# Substitutions in a minibinder against a DUF86 domain-containing protein

The target was a DUF86 domain-containing protein from Methanobrevibacter.

Target sequence: MGNRDLEYLDNIIDYCDKVEKILNEFDSNYDEFIVNDIFQLSCSMCIIQIGENVDRLSDDFKENYNHIPWRSIKDMRNIMTHKYESAEFDVMWYALTVEVPELKEELVKLKNINL

Starting binder sequence: MELYEQHKATADAFAADPDSSAQAVKELIQGFLADFDDIFNNPDVDKDDDRELNDQILELLLKLAKE

Predicted complex (target, then binder):
Amino acid sequence: MGNRDLEYLDNIIDYCDKVEKILNEFDSNYDEFIVNDIFQLSCSMCIIQIGENVDRLSDDFKENYNHIPWRSIKDMRNIMTHKYESAEFDVMWYALTVEVPELKEELVKLKNINL
Amino acid sequence: MELYEQHKATADAFAADPDSSAQAVKELIQGFLADFDDIFNNPDVDKDDDRELNDQILELLLKLAKE
């Protein structure tokens, strides 16, 4: 495990929690997500930080836990930032409501097992 | 570094002025997202500073969401 991998893991979990809080603030309302710029931008900023902290995880760490789809998480960030106007809201919503909670669950388990 | 400093100064100004319009904050956020790769891939900017700027902007957004 790299010197700062635990720090980056904690940051990822914290941003996953922020996504959940944002979804709750807007009542997990997909119809609001597609028209509300603040809802969209807030989620995008969390996804950006998740992707940045995944990029900072050591290669050894990611190889040791390769059941976690690290590459798909980085692709999600790119959808939110580089192809924003072309991204489908269904893809973004699936990432926010399914992939982010699953990532948090896996990272929490990983921390509990390897402590 | 120049893009980081521009966005940091703008975020600081909005934090100091609670009367900033929702539209002005949206434009700040959209500008930050458009410049994101240039800011975060710039080796001259400390990655901890990048995260702090992102969190500052996110807190402004969350305040607007509660209004």
């Amino acid at each position: 495990m790299g010197n700062r991998d635990l720090e980056y893991l904690d940051n990822i979990i914290d941003y996953c929690d922020k996504v959940e809080k944002i979804l709750n603030e807007f009542d997990s309302n997909y119809d609001e997500f597609i028209v509300n710029d603040i809802f969209q931008l807030s989620c995008s900023m969390c996804i950006i930080q998740i992707g940045e902290n995944v990029d900072r995880l050591s290669d050894d760490f990611k190889e040791n836990y390769n059941h976690i789809p690290w590459r798909s998480i980085k692709d999600m960030r790119n959808i939110m930032t580089h192809k924003y106007e072309s991204a489908e809201f269904d893809v973004m919503w699936y990432a926010l409501t399914v992939e982010v909670p699953e990532l948090k669950e896996e990272l929490v388990k990983l921390k509990n097992i390897n402590l | 570094m120049e893009l980081y400093e521009q966005h940091k100064a703008t975020a600081d100004a909005f934090a100091a002025d609670p009367d900033s319009s929702a539209q002005a904050v949206k434009e700040l956020i959209q500008g930050f997202l458009a410049d994101f790769d240039d800011i975060f891939n710039n080796p001259d900017v400390d990655k901890d500073d990048d995260r702090e700027l992102n969190d500052q902007i996110l807190e402004l957004l969350l305040k607007l969401a509660k209004e």

All structures and outcomes here were computed with a structural model, so they are plausible predictions that no measurement has checked.

## Design 1: K66S

K66S, at the end of binder helix 3, left predicted binding about the same as in the starting design, which served as the first reference. The lysine had only grazed target E25, and serine did likewise, suggesting that the positive charge contributed little. Elsewhere, binder L33 reached target M45 and binder R51 formed hydrogen bonds to target N11 and Y15, with no evident benefit. The substitution was not kept.

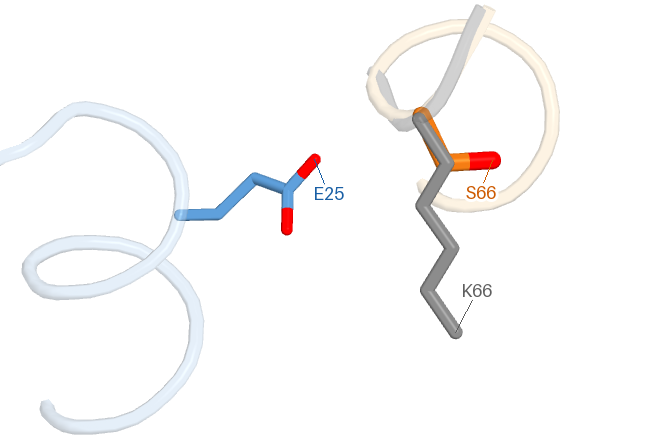
K66S beside target E25, with the old side chain in gray, the new one in orange and the target in blue. Dashes in these pictures mark polar contacts in a single prediction; only those that persist from model to model count as bonds in the text.

## Design 2: F40V and R51M

With F40V in helix 2 and R51M in helix 3, predicted affinity was essentially unchanged. Valine preserved the phenylalanine's contact with target E52. Arginine had rested against target Y15 and Q49, close to the like charge of target R56, whereas methionine only brushed target N11, Q49 and N53. Relief from repulsion may have offset the lost packing. Neither substitution was retained.

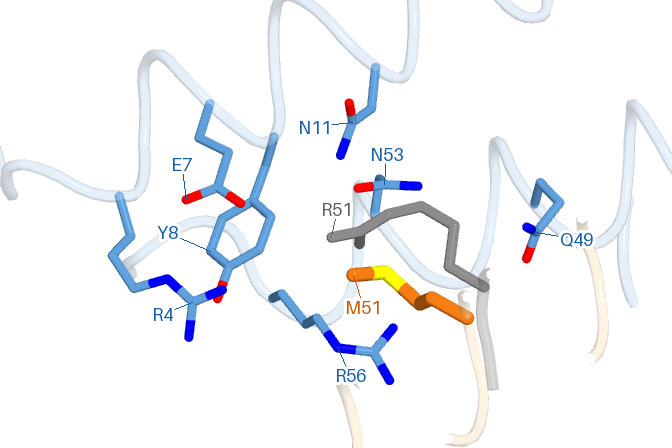
R51M among target residues including N11, Q49, N53 and R56.

## Design 3: L64K

L64K in helix 3 made no appreciable difference to computed binding. Leucine had made only glancing contact with target I38, and lysine found no lasting partner. Binder A65 also lost its contact with target F26. Position 64 appeared peripheral enough to accept a charge, and the starting design remained the reference.

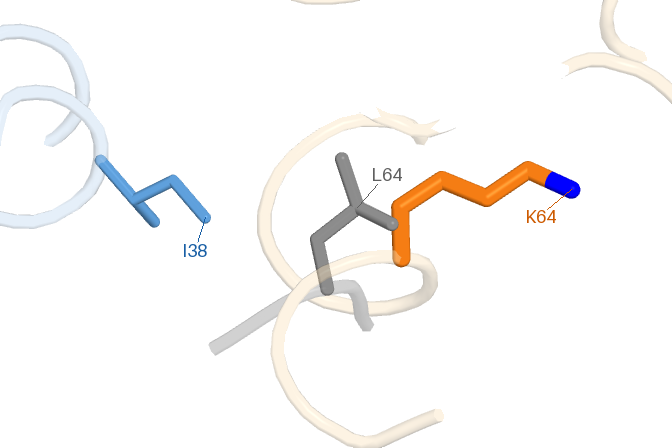
L64K shown with target I38.

## Design 4: F32W

After F32W in helix 2, predicted binding stayed level. Phenylalanine had lain against target M45, while the larger tryptophan only skimmed target M45 and I48. Binder L33 gained contact with target S44, and binder D50 came near the like charge of target E52. The extra aromatic surface apparently found little use, and it was not adopted.

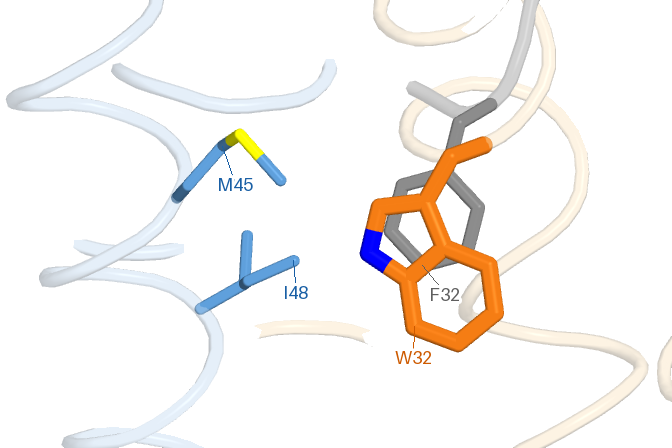
F32W next to target M45 and I48.

## Design 5: F36L, D37I and D48S

This design combined F36L and D37I in helix 2 with D48S in helix 3, and predicted binding was far weaker. In the reference, binder F36 leaned on target I48 and R77, binder D37 formed a salt bridge with target R77, and binder D48 formed one with target R4 despite lying near target E7. The variant could not be placed reliably on the target, so its contacts were unknown. Removing acidic partners of the arginines along with an aromatic ring was a plausible cause, but no single substitution could be blamed. All were discarded.

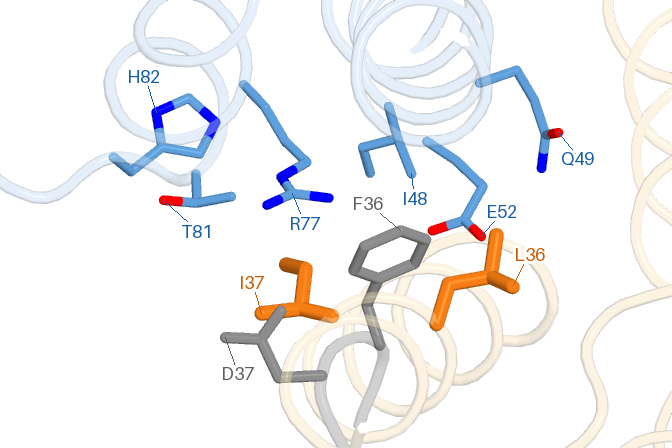
F36L and D37I with target residues including I48, E52 and R77.

## Design 6: D55I

With D55I alone, in helix 3, computed binding went down sharply. The binder's aspartate had both rested on target Y15 and hydrogen-bonded to it. No dependable bound arrangement emerged for the variant. Isoleucine's side chain cannot accept a hydrogen bond from a tyrosine hydroxyl, which suggested that the polar interaction mattered here. The reference kept its aspartate.

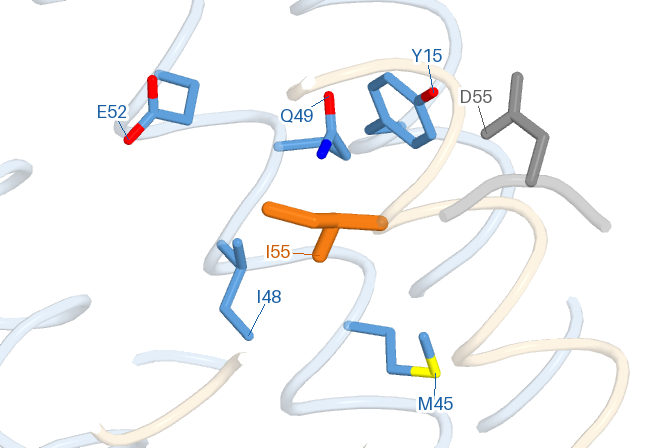
D55I overlaid on the reference's bound position, with target residues including Y15 and Q49.

## Design 7: I29A

I29A shortened a side chain in helix 2, and predicted affinity was much higher. Alanine still touched target L41, as isoleucine had. Around it, binder K26 gained contact with target L41 and binder L33 with target S44 and M45, although binder L61 lost target S42. The branched isoleucine had probably held helix 2 off the target, and a methyl group let its neighbors settle closer. This design became the reference.

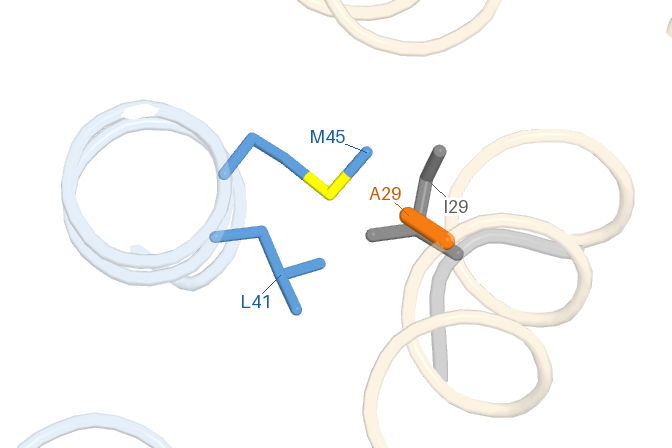
I29A beside target L41 and M45.

## Design 8: K26R and K47Y

Adding K26R in helix 2 and K47Y in helix 3 left computed binding about where it was. Arginine kept the lysine's contacts with target D37, I38 and L41 and added a salt bridge to that aspartate. Binder K47 had lain against target R56, near the positive target R4; tyrosine contacted target E52, N53 and R56 and hydrogen-bonded to target Q49 and N53. These richer contacts did not explain the flat result, and the pair was dropped.

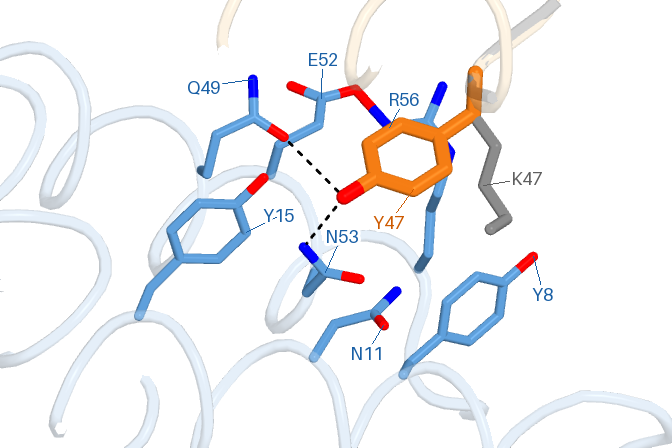
K47Y among target residues including Q49, E52, N53 and R56.

## Design 9: K26I

K26I in helix 2 gave a predicted affinity similar to the reference's. Isoleucine covered the same target residues as lysine: D37, I38 and L41. The lysine may therefore have served mainly through its hydrocarbon stem, which isoleucine could replace. The reference was unchanged.

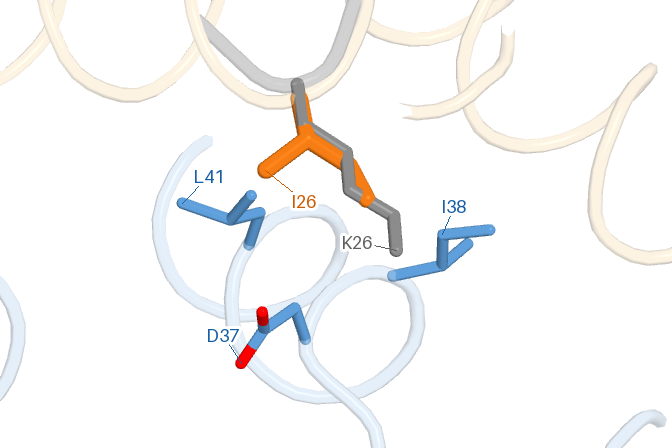
K26I with target D37, I38 and L41.

## Design 10: A29Y and F40K

When A29Y and F40K were placed in helix 2, predicted binding became much weaker. Tyrosine reached target M45 as well as L41, but binder Q30 lost target L41 and binder L33 lost target S44 and M45. Binder F40 had touched target E52 and D55; lysine formed a salt bridge with E52 while approaching the positive target R77. Binder K26 also gained a salt bridge to target D37. Bulk at position 29 may have wedged the helix away, though repulsion at position 40 could have contributed. Both were rejected.

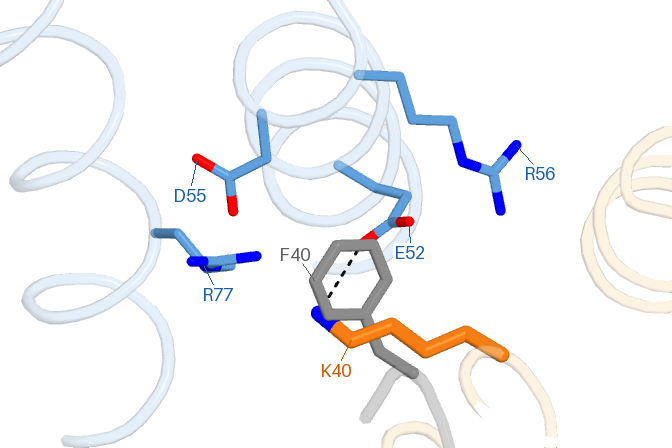
F40K with target E52, D55, R56 and R77.

## Design 11: F32D and L58Q

F32D in helix 2 and L58Q in helix 3 together gave a far lower predicted affinity. In the reference, binder F32 sat against target M45 and I48, and binder L58 against target S42 and M45. The variant's placement was too uncertain to assign contacts. Burying a charge and an amide around the nonpolar M45 would probably be costly, although their separate effects were unresolved. Neither was carried forward.

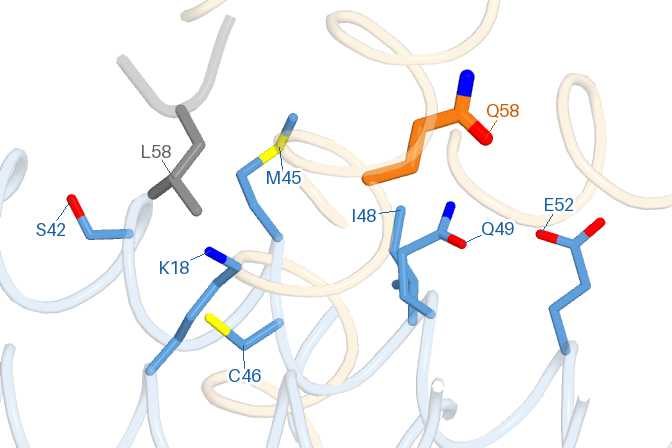
L58Q overlaid on the reference's bound position, with target residues including S42, M45 and C46.

## Design 12: A29Y and K66D

A29Y in helix 2 was paired with K66D in helix 3, and computed binding went down steeply. Tyrosine contacted target L41 and M45 and hydrogen-bonded to the L41 backbone, and binder K26 bridged to target D37. Once more, however, binder Q30 lost target L41 and binder L33 lost target S44 and M45. The new aspartate put a like charge near target E25, which lysine had only grazed. The repeated losses pointed to crowding by tyrosine, though A29Y was never tested alone. The reference stood.

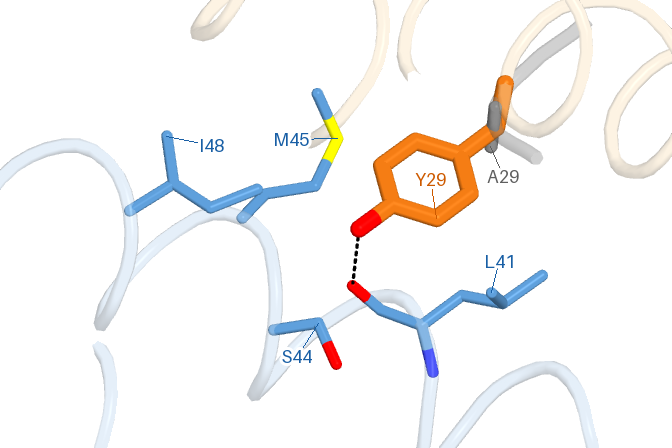
A29Y with target L41, S44, M45 and I48.

## Design 13: F36K

With F36K in helix 2, predicted binding held steady. Phenylalanine had rested on target I48 and E52; lysine kept the I48 contact and formed a salt bridge with E52. Binder N54 lost its hydrogen bond to target Q49. A long stem with a charged tip seemed a fair exchange for the ring at this partly nonpolar, partly acidic spot, but it was not kept.

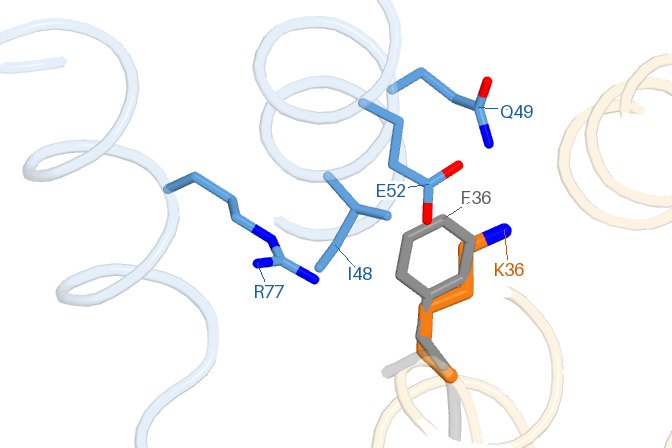
F36K near target I48, Q49, E52 and R77.

## Design 14: D50S and L58H

D50S and L58H, both in helix 3, had little net effect on predicted affinity. Serine removed a negative charge near target E52 and made no regular contact itself. Histidine kept the leucine's contacts with target S42 and M45, so some polarity seemed tolerable there. Binder D48 gained a salt bridge to target R56, while binder R51 lost its contact with target N11 and its salt bridge to target D14, and binder N54 lost its hydrogen bond to target Q49. Gains and losses may have cancelled, and the pair was set aside.

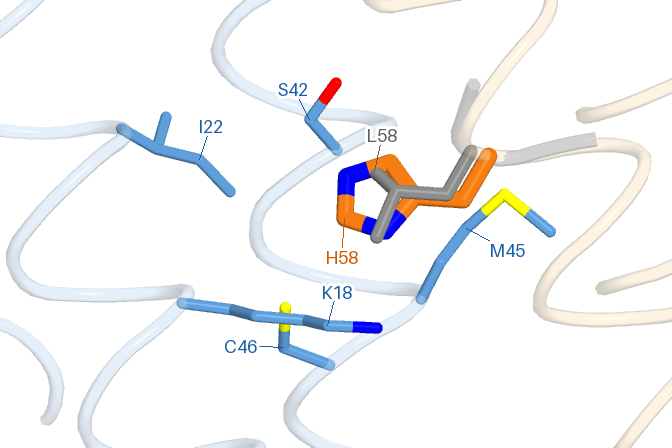
L58H among target K18, I22, S42, M45 and C46.

## Design 15: F40V and L64K

F40V in helix 2 was combined with L64K in helix 3, and computed binding went up. Valine kept the phenylalanine's contact with target E52 but not with target D55. Lysine only brushed target I38, where leucine had sat more closely. Binder L61 now reached I38 and binder K26 formed a salt bridge with target D37, while binder A29 lost target L41.

Both substitutions had appeared in neutral designs before I29A, so the gain may have depended on that background or on their pairing. Neither could be credited alone, and both entered the new reference.

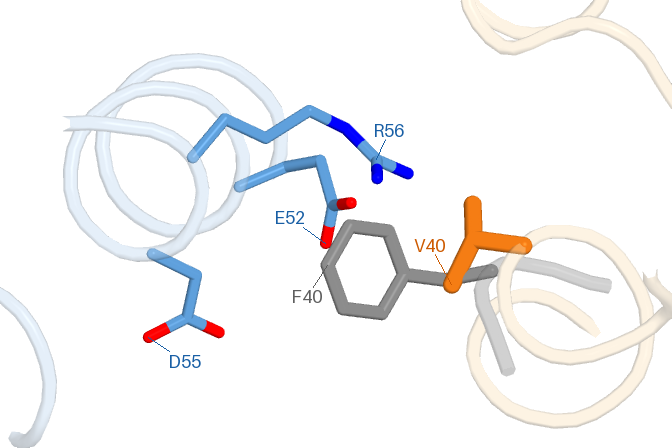
F40V beside target E52, D55 and R56.

## Design 16: D37Y

D37Y in binder helix 2 left predicted binding comparable to the new reference's. The aspartate's salt bridge with target R77 gave way to a hydrogen bond, with the tyrosine lying against target I48 and R77. Binder V40 lost target E52, and binder N54 lost its hydrogen bond to target Q49. Continued engagement of R77 may have made the charge dispensable. The substitution was not adopted.

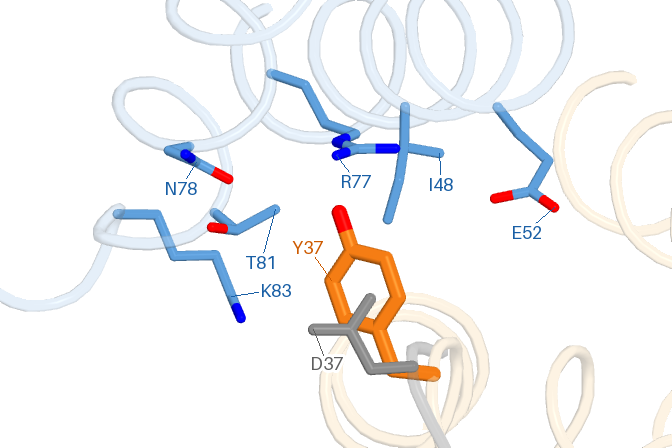
D37Y with target residues including I48, R77 and T81.

## Design 17: V40Y, D50E and N54V

With V40Y in helix 2 and D50E and N54V in helix 3, computed binding hardly moved. Tyrosine kept contact with target E52 and hydrogen-bonded to target D55. Glutamate traded the aspartate's salt bridge with target R56 for a hydrogen bond to target Q49. Binder V54 still touched target M45 and Q49 but lacked the asparagine's hydrogen bonds to them. New packing, of binder K26, A29 and F32 against target D37, L41 and I48 respectively, may have compensated. The reference was retained.

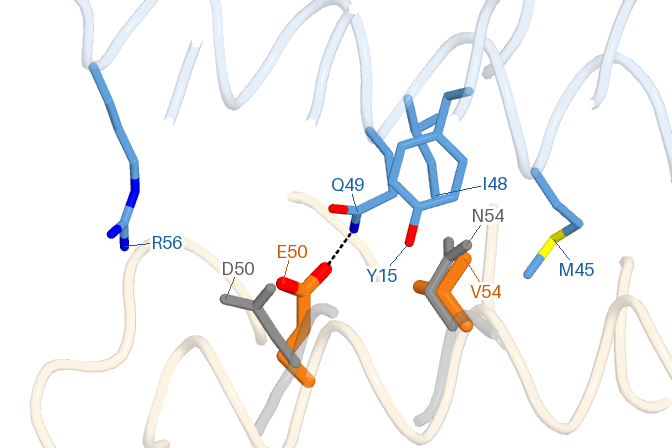
N54V and D50E with target residues including M45, Q49 and R56.

## Design 18: S20V, K26I and D50I

This design carried S20V in a loop, K26I in helix 2 and D50I in helix 3, and its predicted binding was stronger. Position 20 had no persistent target contact before or after. Binder I26 exchanged the lysine's salt bridge with target D37 for packing and kept target I38 and L41. Binder I50 gave up the aspartate's salt bridge with target R56 and found no partner, but binder D48 took up that arginine. Binder A29 regained target L41, binder L33 lost target S44, and the charge of binder K47 no longer lay near R56.

K26I alone had been neutral on an earlier reference, so rearranged charges around R56 were a possible explanation, though nothing isolated the cause. All three substitutions passed into the reference.

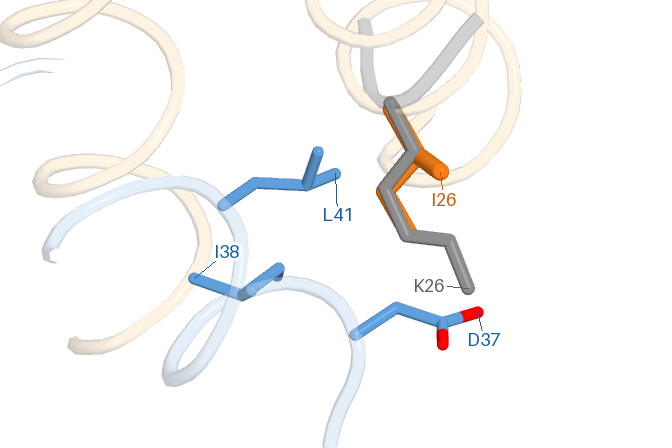
K26I alongside target D37, I38 and L41.

## Design 19: T10I, F14Y and E67Q

T10I and F14Y in helix 1, with E67Q at the binder's C-terminus, left predicted affinity about the same. None of these positions made sustained contact with the target in either form, which probably accounted for the result. They were not carried forward.

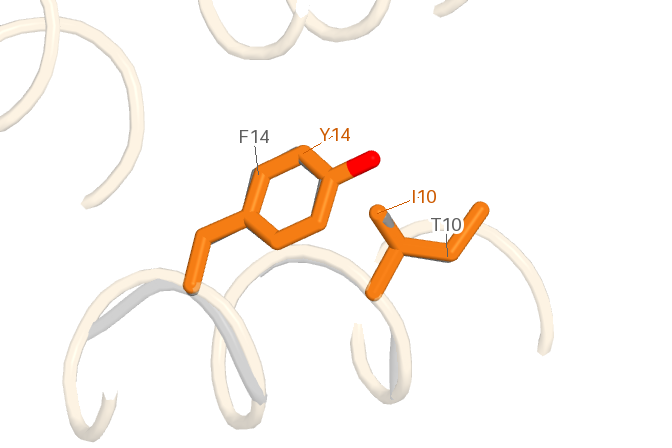
T10I and F14Y, with no target residue near enough to be drawn.

## The final design and what the predictions favored

Design 18 was the best overall, with far stronger predicted binding than the start. It carried S20V, K26I, I29A, F40V, D50I and L64K.

Final binder sequence: MELYEQHKATADAFAADPDVSAQAVIELAQGFLADFDDIVNNPDVDKDDIRELNDQILELLLKKAKE

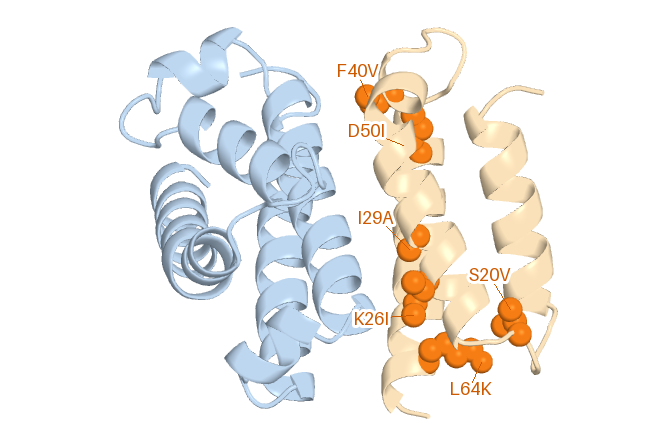
The whole final complex, with the target in pale blue, the binder in pale orange and side chains that differ from the start as orange spheres.

The predictions favored a binder whose helices 2 and 3 closely covered the nonpolar target residues I38, L41, M45 and I48. The clearest preference was for a small side chain at binder position 29, where alanine far outperformed isoleucine. Binder I26, F32, L33, I57 and L61 supplied hydrophobic packing around this patch, with binder L58 next to it on target S42.

Around that core, the favored designs kept polar partners. Binder position 55 preferred aspartate, hydrogen-bonded to target Y15, over isoleucine. Binder D48 paired with target R4 and R56, and binder position 37 engaged target R77 through either aspartate or tyrosine. Binder position 36 accepted phenylalanine or lysine against target I48, while positions 26, 40, 50 and 64 tolerated varied side chains.

The predictions argued against a nonpolar replacement for binder D55 and, on evidence from combined substitutions only, against a bulky ring at position 29, aspartate at 32 together with glutamine at 58, and replacing binder F36, D37 and D48 at once. Extra hydrogen bonds and salt bridges did not reliably raise predicted affinity; a close fit of helix 2 over target L41 and M45 appeared to matter more.